Mutating a minibinder against a MarR family regulator

The target, a MarR family DNA-binding transcriptional regulator from Eubacteriales: MLMNNLSIIIRHCRTFCERKLRELDIGFSEQVILMYLSENKNVSQDDIVKHFMIDKGAIAKSLSKLEAKDYIIRNENPLDKREKLILLSSKSEQIFDYMKLILEEWNQYFFRGLSSEEIEQFVRILGTMADNVSQIPE

The starting 88-residue minibinder: GMTRREFELRASSFLFQFMLRVARGGDAEDLLEELKRRGSRLVREYRRENDVDDDDMDDINGFKLAAVPMAQGFILIKRAIDDDDDDD

This is the structural model for those sequences.
Amino acid sequence: MLMNNLSIIIRHCRTFCERKLRELDIGFSEQVILMYLSENKNVSQDDIVKHFMIDKGAIAKSLSKLEAKDYIIRNENPLDKREKLILLSSKSEQIFDYMKLILEEWNQYFFRGLSSEEIEQFVRILGTMADNVSQIPE
Amino acid sequence: GMTRREFELRASSFLFQFMLRVARGGDAEDLLEELKRRGSRLVREYRRENDVDDDDMDDINGFKLAAVPMAQGFILIKRAIDDDDDDD
Repeated sequence: MLMNNLSIIIRHCRTFCERKLRELDIGFSEQVILMYLSENKNVSQDDIVKHFMIDKGAIAKSLSKLEAKDYIIRNENPLDKREKLILLSSKSEQIFDYMKLILEEWNQYFFRGLSSEEIEQFVRILGTMADNVSQIPE
Repeated sequence: GMTRREFELRASSFLFQFMLRVARGGDAEDLLEELKRRGSRLVREYRRENDVDDDDMDDINGFKLAAVPMAQGFILIKRAIDDDDDDD
């Protein structure tokens, strides 16, 4: 089944990307937190704990590791001085830049053995499928 | 509630729909943000319907997040094709 094959591919892509980022000494929980921070503003530690529903101590440990590596910074919440907001540092841009290189390498593996013409045809076939399903009544 | 298998199939369907719409010429940046939102909602739905431990939630969050690099890799392929189509 097409969706089953795609789920297998997604699982392998996860393993590939996780391994590459671990080479930078960034563990899986740290990777997940970095991605969450890239998508959300005004994030506290409690927000992260609530979002992932993972042990508060485990989250605190991952945040401490990221802070020690200068990937995040903590600023005072101007509305509540007892709370600190967690922000991505400028150094974290290196991780996202490296991610682009990881994706290029993944694509080389994923499309290995296919010509540029075959890859282009694959995208055209997807476009045809998109046209077909757009005609299904809602 | 939703099984782990059902979660993975639905997340894969979200990625497939993303690929179809990008291949048809949709705005890749807008579509990527929609994919992220749909994935986050699916994770919350799965957690709400299941009593899962921290390790399982790490897996579920990791699977959802892996769809994003897959989507980003597909955008790179589409852009490369569009740049190389001058001969047609």

The site was mostly helical. Target residues Leu6, Ile10, Val123 and Leu126 formed a hydrophobic surface, met by binder helices 1 and 3 and bordered by the target's charged Arg11, Arg14 and Asp131. Binder helices 2 and 3 also reached a patch comprising target Phe28, Phe52 and the loop at Met53 and Ile54. All structures and outcomes here were computed from models of the interface, not measured.

Round 1. D58V+F74L gave a large predicted loss against the starting design. In binder helix 3, Asp58 had rested against target Phe28, and Phe74 against Val123 and Leu126. A smaller leucine may have covered that hydrophobic pair poorly, but the variant could not be placed reliably, and neither mutation was tested alone.

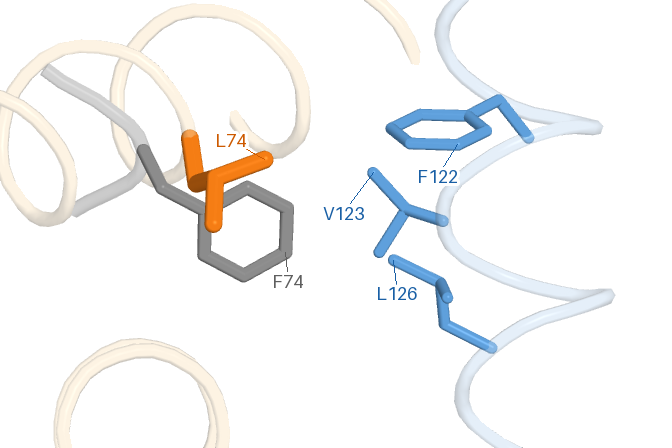
F74L overlaid on the earlier pose near target Phe122, Val123 and Leu126, with the old side chain gray, the new one orange and target residues blue. Each close-up shows one of several predicted models, with close polar atoms joined by dashes; the text follows the consensus of the predictions, so the two can differ.

Round 2. S12A+L20M was predicted to strengthen binding and became the working design. In binder helix 1, Ala12 gave up serine's hydrogen bond to the target Ser7 backbone but stayed against Leu6 and Ser7. Met20 kept leucine's contacts with target Leu126 and Ala130 and added Met129, while binder Ala23 gained Val123. Alanine's preference for helices and methionine's flexible reach could each have helped.

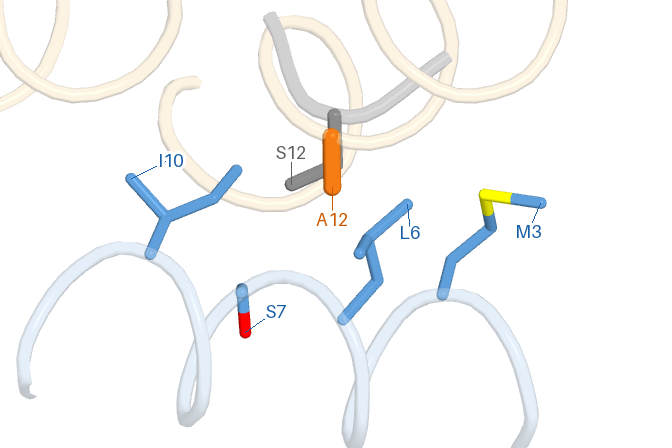
S12A beside target Met3, Leu6, Ser7 and Ile10.

Round 3. With A12E+D59A, predicted affinity was far lower, and no dependable pose emerged. Glutamate probably crowded the spot where binder Ala12 met target Leu6 and Ser7. Alanine at 59 also removed the carboxylate that had formed salt bridges with target Arg11 and Arg14. Either might have been enough.

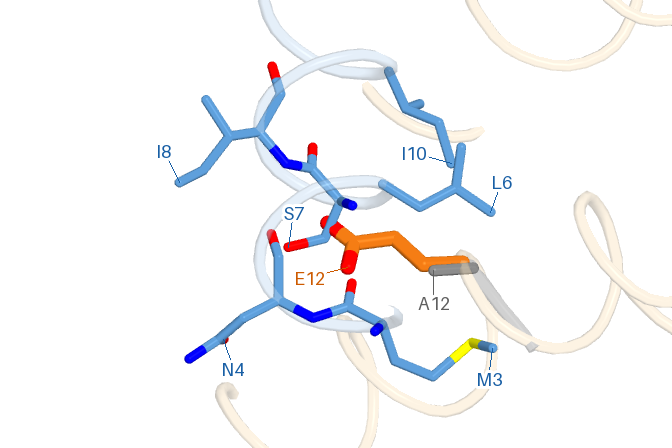
A12E on the earlier pose, with target Met3, Leu6, Ser7 and Ile10.

Round 4. L15I+M20L was predicted to bind much more weakly. Binder Ile15 kept target Ile10 but lost Leu6, and the return to Leu20 gave up Met129. Binder Phe16 also lost target Leu126, and Ala23 lost Val123. These scattered losses suggested that helix 1 sat less snugly, perhaps because isoleucine branches close to the backbone.

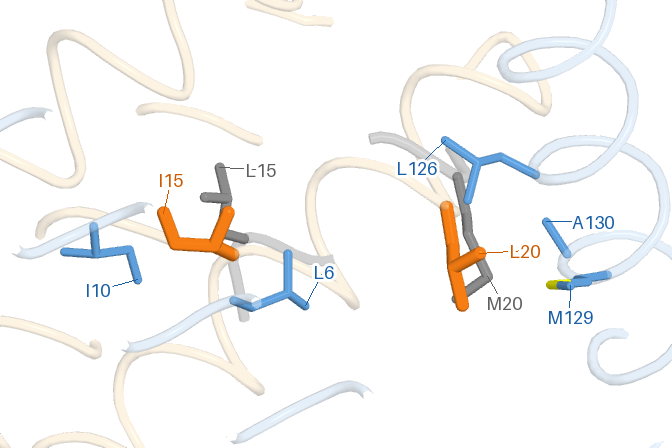
L15I+M20L with target Leu6, Ile10, Leu126, Met129 and Ala130.

Round 5. R24H+M57Y brought a large predicted loss, leaving the binding arrangement uncertain. Binder Arg24 had lain against target Ala130 and paired with Asp131, a salt bridge that a mostly neutral histidine would hardly reproduce. Binder Met57 had only grazed target Phe52 and Met53, where a rigid tyrosine might have been awkward. The cause stayed unresolved.

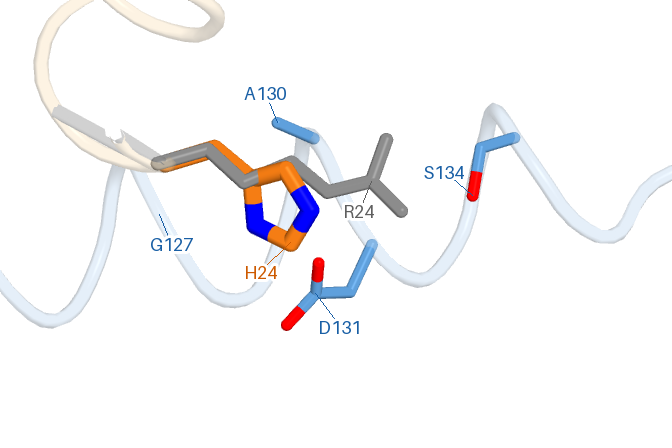
R24H on the earlier pose, near target Gly127, Ala130, Asp131 and Ser134.

Round 6. F16Y+A23L was predicted to weaken binding greatly. Binder Phe16 had nestled among target Leu2, Met3, Leu6 and Leu126, with Ala23 against Val123 and Leu126. Burying a hydroxyl among nonpolar groups is costly, and leucine needs more room than alanine. Both were plausible problems, though there was no trustworthy pose to check.

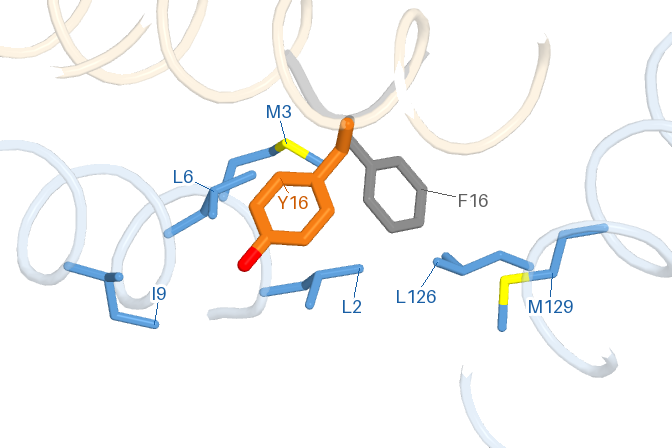
F16Y on the earlier pose, among target Leu2, Met3, Leu6 and Leu126.

Round 7. For L15F+G73I, predicted affinity was much lower, with no reliable placement. Binder Leu15 had touched target Leu6 and Ile10, and the backbone of Gly73 had hydrogen-bonded to target Asn107. Both mutations added bulk, and a branched side chain replacing glycine may have blocked the close approach of helix 3.

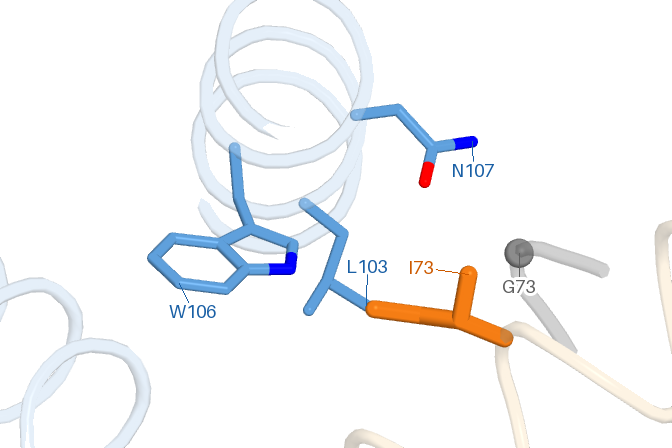
G73I near target Leu103, Trp106 and Asn107.

Round 8. K64Y+P69L produced a large predicted gain and was carried forward. Binder Lys64 had only brushed target His51, whereas Tyr64 hydrogen-bonded to the Phe52 backbone and lay against Ile54. Pro69 had made marginal contact, whereas Leu69 engaged target Phe28 and Leu103. Binder helix 2 joined in, with Lys36 bonding to the target His51 backbone and both Lys36 and Arg37 meeting Met53. Removing a proline probably also steadied helix 3, but the two contributions could not be separated.

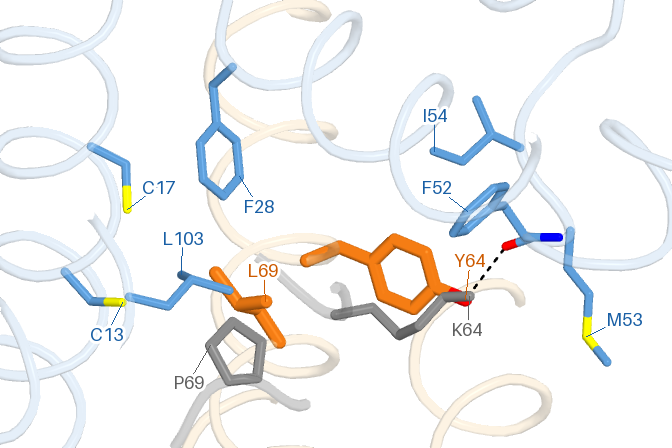
K64Y+P69L with target Phe28, Phe52, Met53, Ile54 and Leu103.

Round 9. K36H+M70L was predicted to bind far more weakly than the new working design. Binder His36 lost lysine's hydrogen bond to target His51 and its contact with Met53. Binder Arg37 and Ser40 also left Met53, although Arg44 picked it up. Leu70 retained methionine's contacts with target Ile9, Ile10 and Cys13 and added Trp106. The disturbed hold on the loop seemed the likelier cause, though a poorer fit at 70 remained possible.

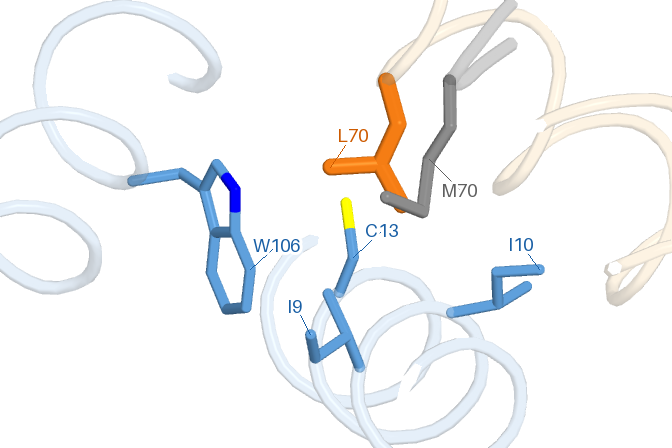
M70L beside target Ile9, Ile10, Cys13 and Trp106.

Round 10. I81V+D85N left predicted affinity about the same and was not kept. The shorter binder Val81 held target Glu120 but lost Val123, while Asn85 removed a negative charge close to Glu120. Lost packing and relieved repulsion may have cancelled, or both may have mattered little.

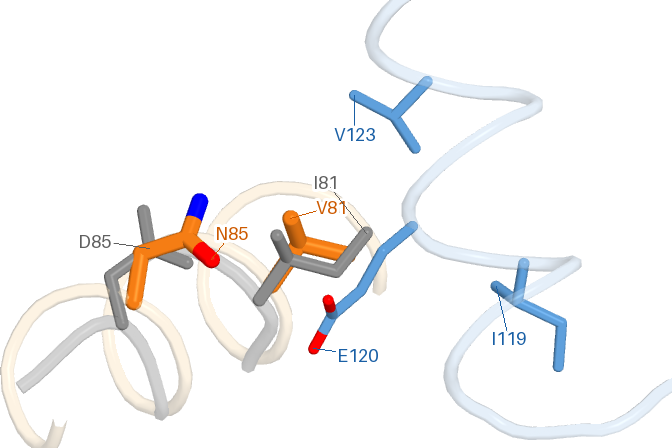
I81V+D85N near target Ile119, Glu120 and Val123.

Round 11. R24N+N61V made no real difference to predicted binding, so the working design stood. Binder Asn24 stayed on target Ala130 and replaced the Asp131 salt bridge with a hydrogen bond. Val61 touched target Ile54, as asparagine had. A positive charge at 24 therefore looked dispensable.

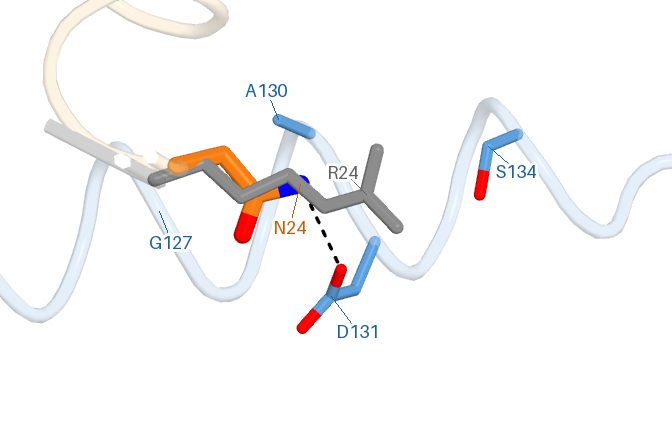
R24N with target Gly127, Ala130, Asp131 and Ser134.

Round 12. Predicted affinity after R21Q+D58E was essentially unchanged, and the pair was dropped. Binder position 21 only skimmed target Ala130 with either residue. Lengthening the acid at 58 moved its salt bridge from target Lys61 to Lys65, apparently an even trade.

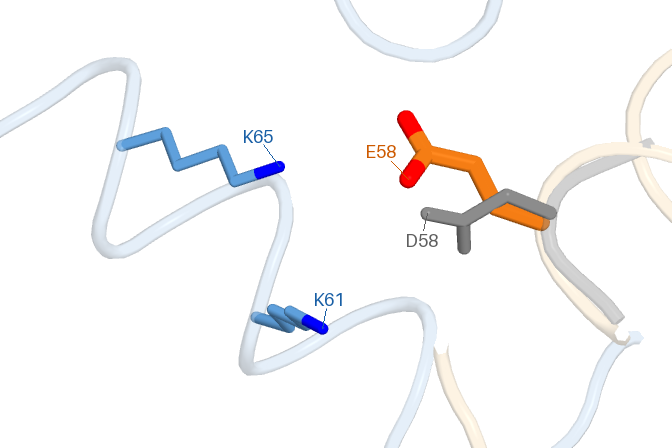
D58E with target Lys61 and Lys65.

Round 13. A67F+F74M was predicted to weaken binding. Binder Phe67 met target Ile10, as alanine had, without finding new partners. Met74 kept target Val123 but lost Leu126, and binder Leu69 lost Leu103. Together with round 1, this suggested a preference for the broad aromatic ring at 74, although both rounds included a second mutation.

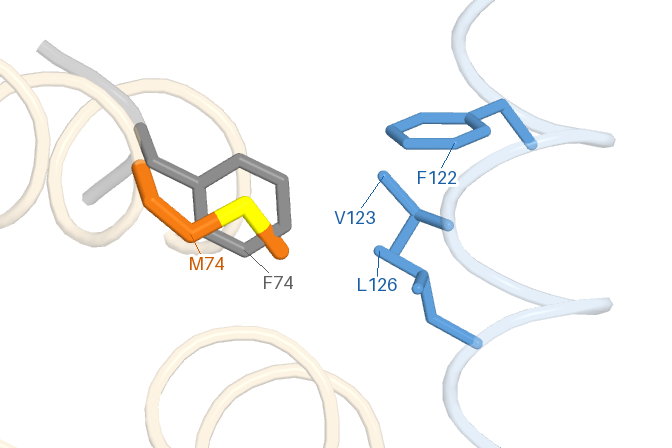
F74M beside target Phe122, Val123 and Leu126.

Round 14. D59E+L69I gave neither a predicted gain nor a loss and was set aside. Binder Glu59 preserved both the salt bridge and the backbone hydrogen bond with target Arg14. Ile69 exchanged target Phe28 and Leu103 for Val32, so this hydrophobic region seemed to accept more than one packing arrangement.

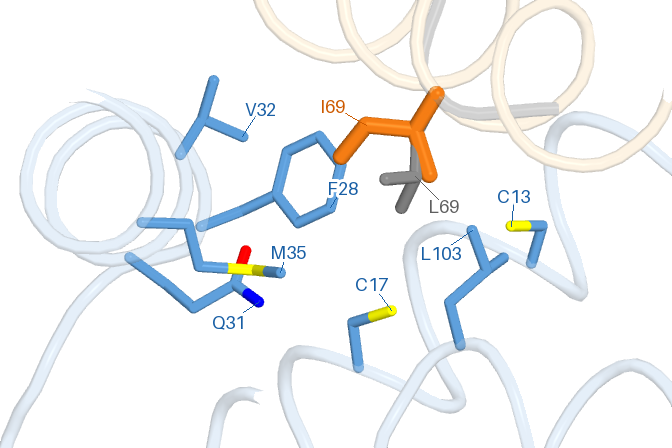
L69I among target Phe28, Val32, Met35 and Leu103.

Round 15. M20I+R24S was predicted to bind about as tightly as the working design, which stayed. Binder Ile20 kept target Leu126 and Ala130 but lost Met129. Ser24 touched Gly127 instead of Ala130 and Asp131, and binder Met19 gained target Phe122. Neither the Met129 contact nor the Asp131 salt bridge appeared essential, so their loss alone was unlikely to explain rounds 4 and 5.

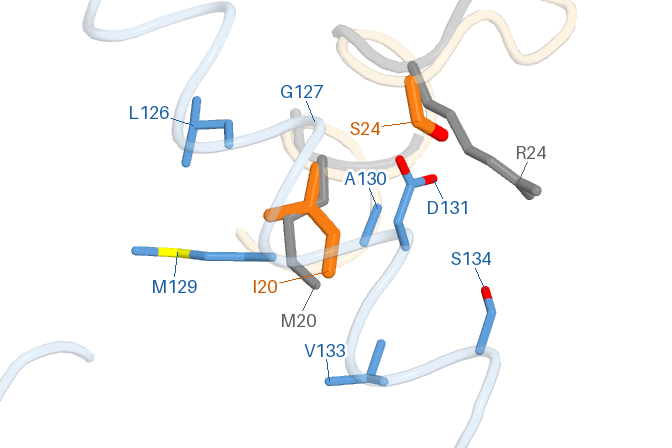
M20I+R24S with target Leu126, Gly127, Met129, Ala130 and Asp131.

Round 16. R24Y+F63V lowered predicted affinity. Binder Tyr24 lay along target Gly127 and Ala130 and hydrogen-bonded to Asp131. Phe63 had covered target Ser7, Ile10 and Arg11, but valine scarcely reached Ile10 and Arg14. Binder Ala67 also lost target Ile10, and Leu69 lost Leu103. Since position 24 had tolerated asparagine and serine, the missing ring at 63 was the stronger suspect.

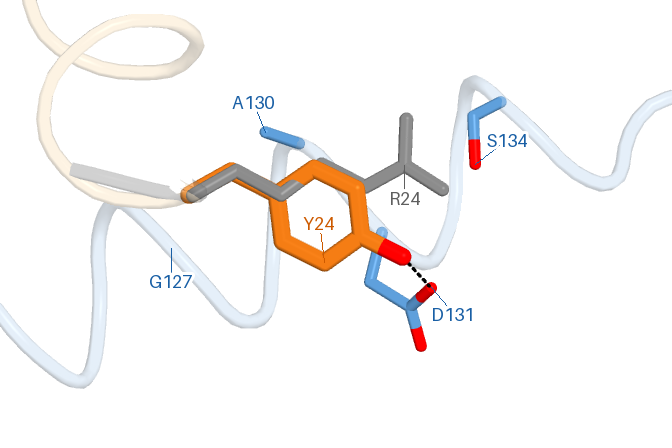
R24Y near target Gly127, Ala130, Asp131 and Ser134.

Round 17. With L9I+S13D, predicted binding held level, and neither mutation was kept. Binder Leu9 had rested on target Met3 and Asn4, which isoleucine only brushed, while Asp13 made fuller contact with Met3 than serine had. This edge of the interface seemed forgiving.

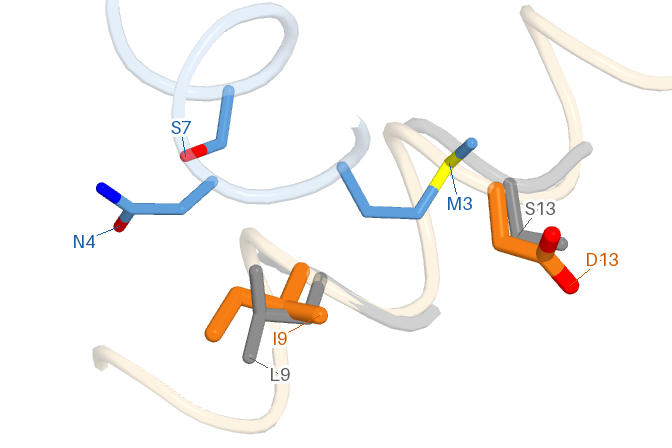
L9I+S13D beside target Met3, Asn4 and Ser7.

Round 18. L15F+A67L had little effect on predicted affinity and was not adopted. Binder Phe15 kept target Ile10 but lost Leu6, and Leu67 touched Ile10 as alanine had. Tolerance of Phe15 pointed toward G73I as the problem in round 7, though the working design had changed since. It also suggested that losing Leu6 did not by itself explain round 4.

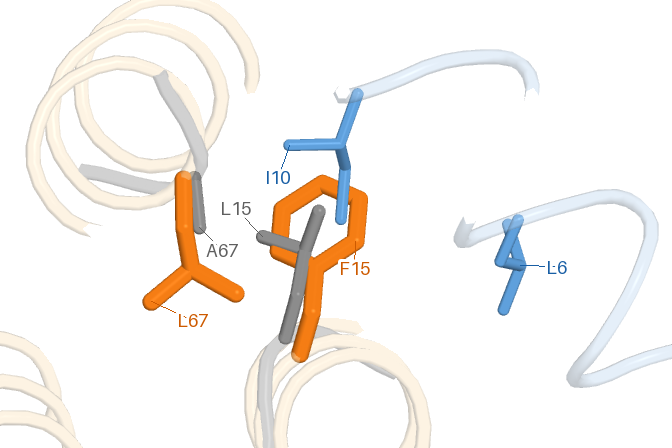
L15F+A67L with target Leu6 and Ile10.

The best design came from round 8, carried S12A+L20M+K64Y+P69L, and was predicted to bind far more tightly than the start, with a confidently modelled interface: GMTRREFELRAASFLFQFMMRVARGGDAEDLLEELKRRGSRLVREYRRENDVDDDDMDDINGFYLAAVLMAQGFILIKRAIDDDDDDD

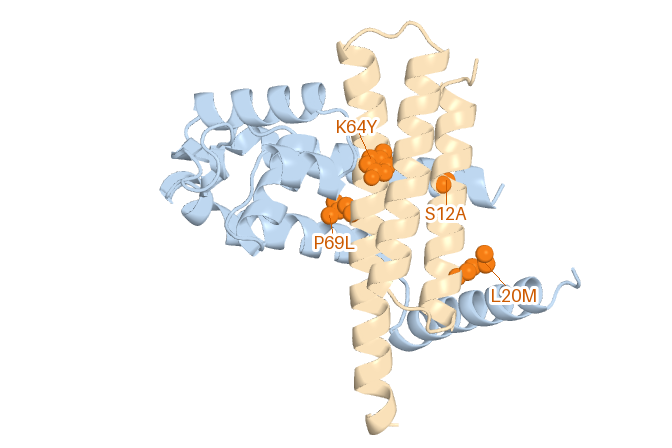
The final complex, with the target pale blue, the binder pale orange and side chains that differ from the start as orange spheres.

Overall, the predictions favored a closely fitted hydrophobic face over target Leu6, Ile10, Val123 and Leu126. On the binder, that meant phenylalanines at 16, 63 and 74, small residues at 12, 23 and 73, and nonpolar side chains at 15, 20 and 70. At the other patch they favored Tyr64 and Lys36, which hydrogen-bonded to the target backbone beside the Met53 loop, with leucine or isoleucine in place of proline at 69. Either acid at 59 suited target Arg14, while binder positions 9, 13, 21, 24, 61, 81 and 85 allowed some variation.

The changes to avoid, judging by the predicted losses, were bulk or charge at the small positions, replacing the three phenylalanines, isoleucine at 15, removing the acid at 59 and loosening the hold of helix 2 on the loop. Because mutations always came in pairs, each single-position preference remained an inference.